The target was aspartate 1-decarboxylase from the Parcubacteria group, possibly a single domain of it: MLLETCLAKIHRATVTGADLDYVGSVTIDGLLIDAAGLLPGQSVLVNSLANGISWKTYIVRGEEGKGEIILNGPPAHHFKKGDMVIILAYVLVSEEEAKKMTHPKTVFVDGKNHITEVKKEWRPE

The starting design was an 85-residue minibinder: GEIIMVTVTIVFSKKGTALVVYSEDDEEEPLAKFWADVKEEDIEEGGELTAEDGDKKLKAKNIEILSKDDNFILIKATVDEDDLQ

The site on the target included the helical residues L31, D34 and A35, a loop from E63 to G67, and a stretch from K112 to K120, with K105 nearby. Binder V11, V20 and Y22 gathered around target L31, while binder F72 lay against target A35 and V118. Salt bridges joined binder K33, D26 and D69 to target E63, K112 and K105, respectively.

All structures and effects here came from computational prediction, and none was measured. Each round swapped one or two binder residues in the incumbent, the best design up to that point.

Round 1 made the swap S13→Y, and the variant was predicted to engage the target less strongly than the starting design. Binder S13, on the first strand, had hydrogen-bonded to target D34. With tyrosine, no reliable bound arrangement emerged. Both side chains carry a hydroxyl, but tyrosine holds it much farther from the backbone, probably too far to serve the same partner.

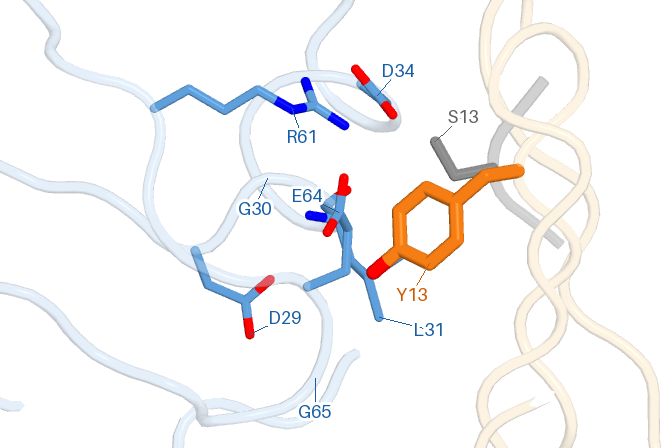
S13→Y laid onto the earlier design's pose near target L31, D34 and R61, with the old side chain gray, the new one orange and target residues blue. Dashes in these pictures mark polar contacts in a single prediction; the description keeps to bonds found in a majority of the models.

Round 2 introduced F72→L, and predicted binding improved greatly. On binder strand 7, phenylalanine had touched target A35 and V118, whereas leucine kept only A35. Binder V20 also lost its contact with target E64, and binder D26 its salt bridge to target K112. These losses do not explain a gain, but a smaller, nonaromatic side chain may have let the binder sit more comfortably against the helix. This variant became the incumbent.

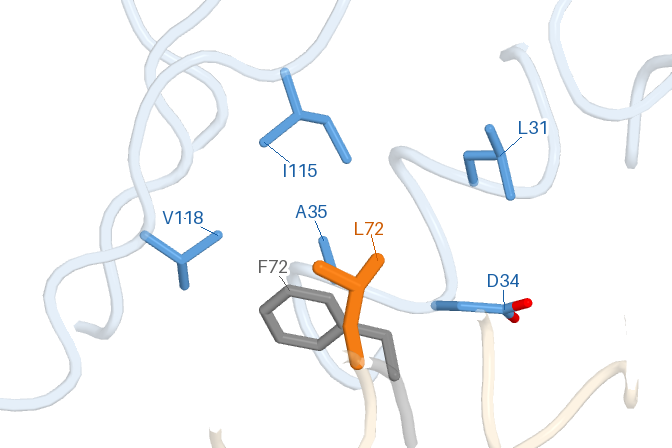
F72→L beside target L31, D34, A35 and V118.

Given K15→Y + G16→Q in round 3, the model expected greatly diminished binding. These binder loop residues had only grazed the target, K15 at D34 and L39, and G16 at D34 and R61. The variant could not be placed with confidence. Added bulk or lost loop flexibility might have been responsible, but the two swaps could not be judged separately.

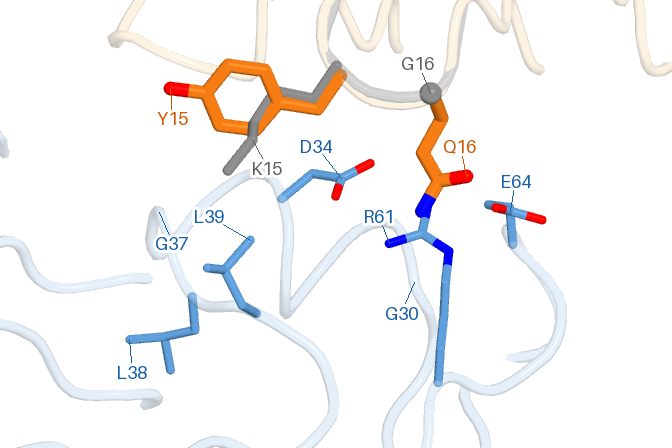
K15→Y + G16→Q laid onto the earlier design's pose near target D34, L39 and R61.

In round 4, the L74→F variant was predicted to engage the target far less strongly than the incumbent. Binder L74, also on strand 7, had rested against target I115 and T116, and its replacement left the binding mode uncertain. Phenylalanine is hydrophobic too, so the likelier problem was the shape of its broad, rigid ring.

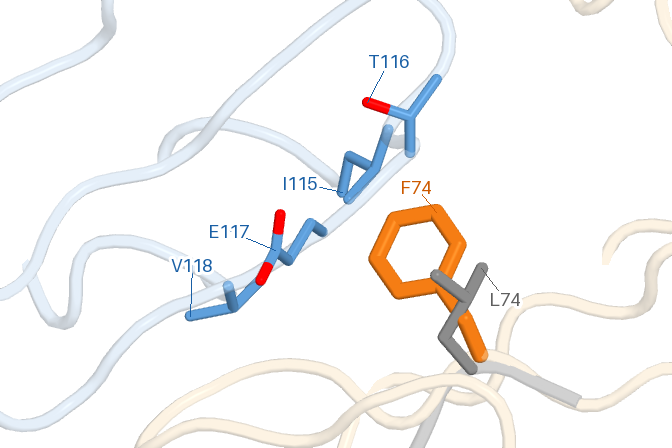
L74→F beside target I115, T116, E117 and V118.

With E27→D + L72→H in round 5, computed binding weakened sharply. Binder E27 had been a peripheral loop residue near target K112 and H114, while binder L72 had lain against target A35. No dependable complex was obtained. A polar ring would seem a poor partner for alanine's methyl group, although the shortened acid at 27 could also have contributed.

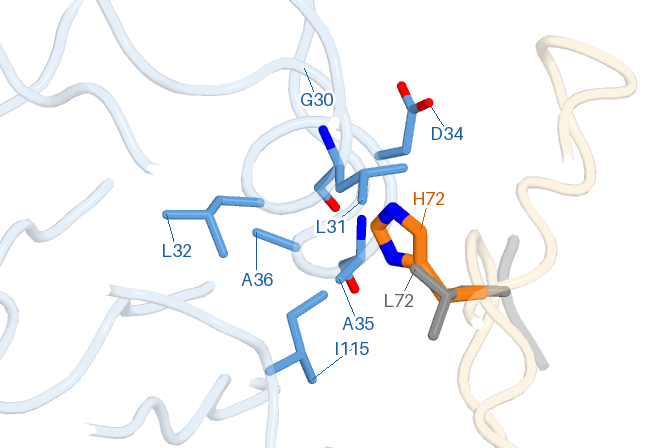
L72→H laid onto the earlier design's pose near target L31, D34 and A35.

For K33→F in round 6, the expectation was much poorer binding. From binder strand 3, lysine had formed a salt bridge with target E63 and a hydrogen bond to the backbone of target E64. Phenylalanine can do neither, and the model found no convincing placement. This acidic loop apparently needed a charged or hydrogen-bonding partner.

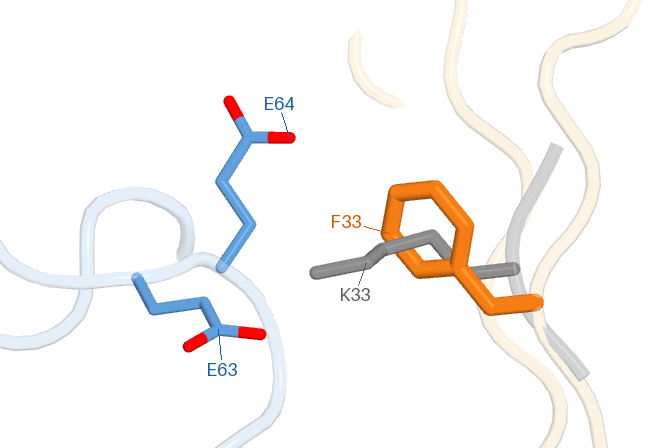
K33→F beside target E63 and E64.

Round 7 tested L74→A, which was predicted to hold the target less strongly than the incumbent. Alanine made no consistent target contact where leucine had reached I115 and T116. Binder S67, N71 and L72 picked up contacts with target V118, D34 and L31, respectively, but hydrogen bonds from binder E28 to target H114 and from binder N71 to target D34 disappeared. Leucine's reach seemed to matter, so simply making room was no help here.

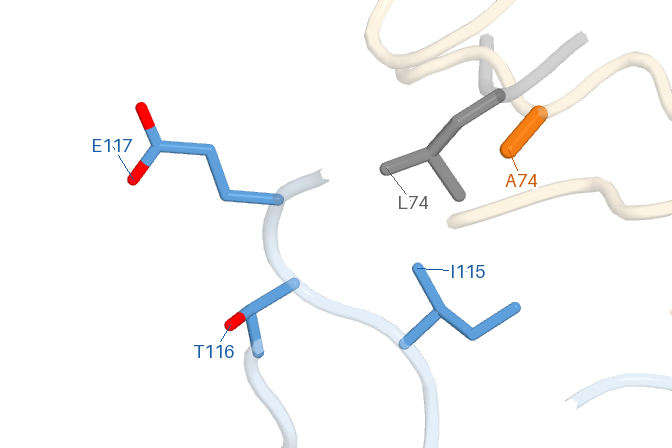
L74→A beside target I115, T116 and E117.

When round 8 introduced L74→R, predicted binding weakened. Arginine still lay against target I115 and T116, and it added hydrogen bonds to their backbones. Binder D26 gained a backbone hydrogen bond to target K112 and binder L72 touched target L31, while binder N71 lost its bond to target D34. Extra hydrogen bonds thus did not guarantee a better design, perhaps because a charged group is costly to take out of water. Leucine remained at 74.

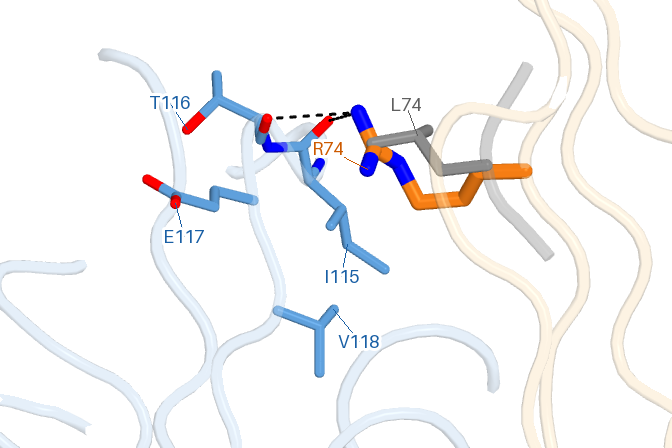
L74→R beside target I115, T116, E117 and V118.

Given P30→R in round 9, the model expected essentially unaltered binding, and the incumbent stayed. The binder's loop proline had touched target G65, but arginine found no lasting partner. Hydrogen bonds from binder Y22, E28 and N71 to target G65, H114 and D34 also vanished. That so much could go without a clear penalty was a reason for caution in blaming other outcomes on any one of these bonds.

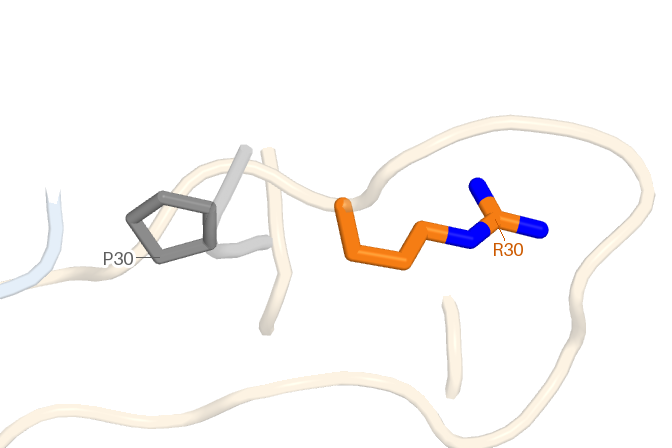
P30→R with the old binder laid onto the new pose and no target residue close enough to be drawn.

The L72→V variant of round 10 was predicted to engage the target more strongly than the incumbent. Valine kept the contact with target A35 and added D34. Binder D69 gained a contact with target V118, while binder Y22 lost one with target L31. The step from phenylalanine through leucine to valine suggested that a compact hydrophobic side chain fitted best against this helix, and valine's preference for strands may have helped as well. V72 was carried forward.

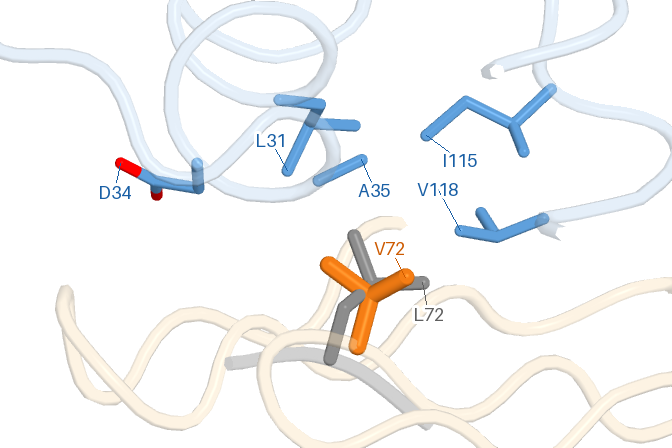
L72→V beside target L31, D34, A35 and V118.

With N71→T in round 11, computed binding stayed about the same. The binder's loop asparagine had touched target D34 and A35 and hydrogen-bonded to both backbones. Threonine kept the A35 interactions and exchanged D34 for a hydrogen bond to target K105, which also gained a salt bridge from binder D70. One polar arrangement seemed to substitute for another, and N71 was retained.

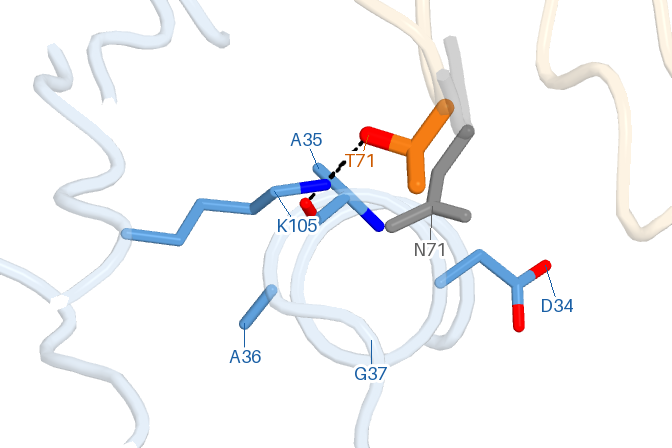
N71→T beside target D34, A35 and K105.

For K33→E + V72→F in round 12, the model expected greatly diminished binding and offered no trustworthy complex. The first swap put an acid where binder K33 had paired with target E63, inviting repulsion. The second restored a large ring where valine had fitted against target D34 and A35. Earlier single swaps made both suspect, but their shares of this loss were unknown.

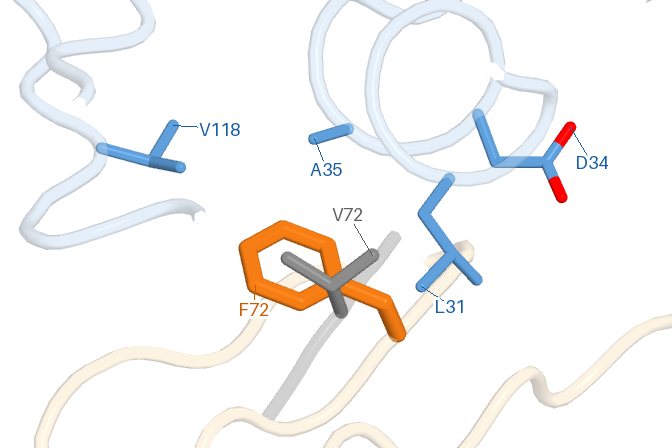
V72→F beside target L31, D34, A35 and V118.

Round 13 combined E29→L + L74→Y, and predicted engagement fell far below the incumbent's. Binder E29 had only brushed target K66, while binder L74 had contacted target I115 and T116. The variant's position on the target was unresolved. The result echoed phenylalanine at 74, although removing an acid near a target lysine might also have hurt.

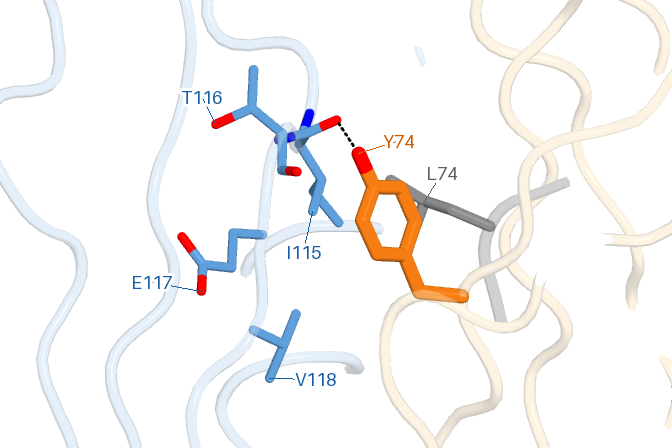
L74→Y beside target I115, T116, E117 and V118.

With V20→A + E28→K in round 14, modelled binding weakened. On binder strand 2, valine had lain against target L31 and E64, whereas alanine only skimmed target L31 and G65. At loop position 28, glutamate had touched target K112 and bonded through its backbone to target H114; lysine made a backbone hydrogen bond to K112 instead. Binder A18 gained a contact with target E64, but binder Y22, D69 and N71 each lost an interaction. Poorer coverage of target L31 was a plausible cause, though neither swap was tested alone.

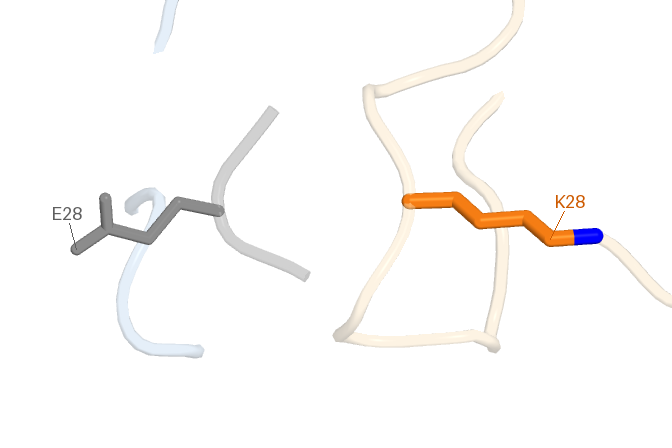
E28→K with the old binder laid onto the new pose and no target residue close enough to be drawn.

Given G16→V + E28→K in round 15, the model expected improved binding. Binder V16 made only glancing contacts, with target R61 and E64 as well as the D34 that glycine had approached. Binder K28 preserved the contact with target K112 and the backbone hydrogen bond to target H114, an interaction that needs no particular side chain. Next door, binder E29 gained a salt bridge to target K66. Neither swap could claim the credit, but K28 was evidently compatible with a better design, which strengthened the suspicion on V20→A in the previous round. Both V16 and K28 were carried forward.

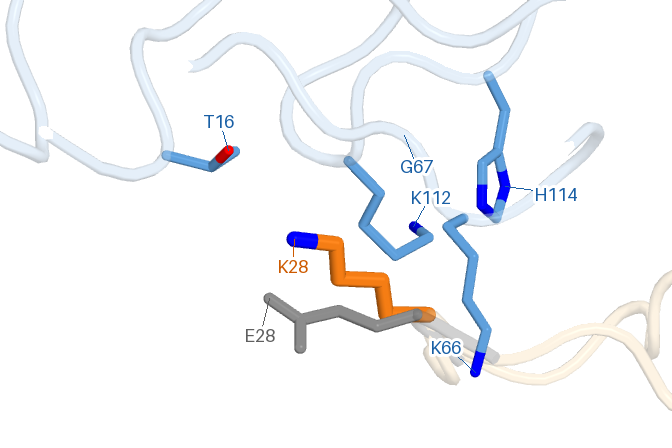
E28→K beside target K66, K112 and H114.

In round 16, the D70→E variant was predicted to engage the target about as strongly as the incumbent. The binder's loop aspartate had only just reached target K120. The longer glutamate formed a salt bridge with target K105, while binder D69 lost its close packing against that same lysine. The gain and loss may have offset each other, and D70 stayed.

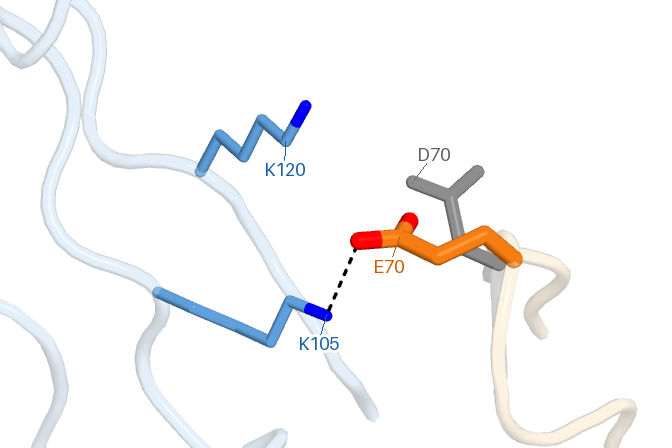
D70→E beside target K105 and K120.

The best design overall was the round 15 variant, which differed from the start by G16→V + E28→K + F72→V. It had a confidently modelled interface and was predicted to bind far better than the starting design.

Its sequence was: GEIIMVTVTIVFSKKVTALVVYSEDDEKEPLAKFWADVKEEDIEEGGELTAEDGDKKLKAKNIEILSKDDNVILIKATVDEDDLQ

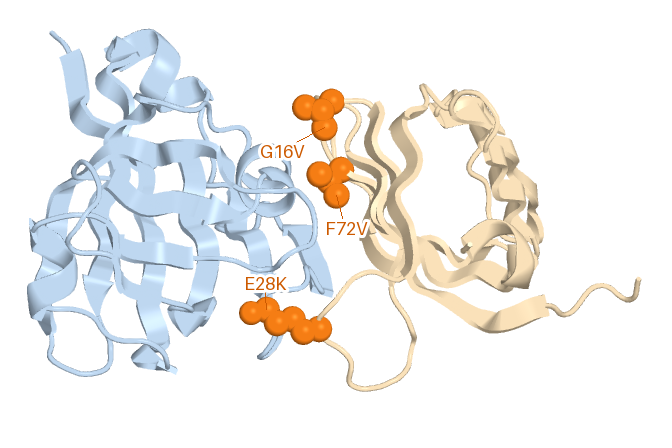
The whole final complex, with the target pale blue, the binder pale orange and the side chains that differ from the start shown as orange spheres.

For this target, the predictions favored closely sized hydrophobic side chains on the binder's strands. Position 72 did best with a compact valine against target D34 and A35. Position 74 did best with leucine near target T116, ahead of both the shorter alanine and the charged arginine. Binder V11 and V20 covered target L31, and binder Y22 met target G65 and H114, although none of these three was tested alone.

Among the polar positions, the predictions favored a small hydrogen-bonding serine at 13 for target D34 and a lysine at 33 for target E63 and E64. Binder E29 and D69 supplied acids for target K66 and K105. V16 and K28 were supported as a pair, while loop positions 30, 70 and 71 tolerated the swaps tried without benefiting. The main things to avoid were aromatic rings at 13, 33, 72 and 74, and probably an acid at 33 or a shortened side chain at 20.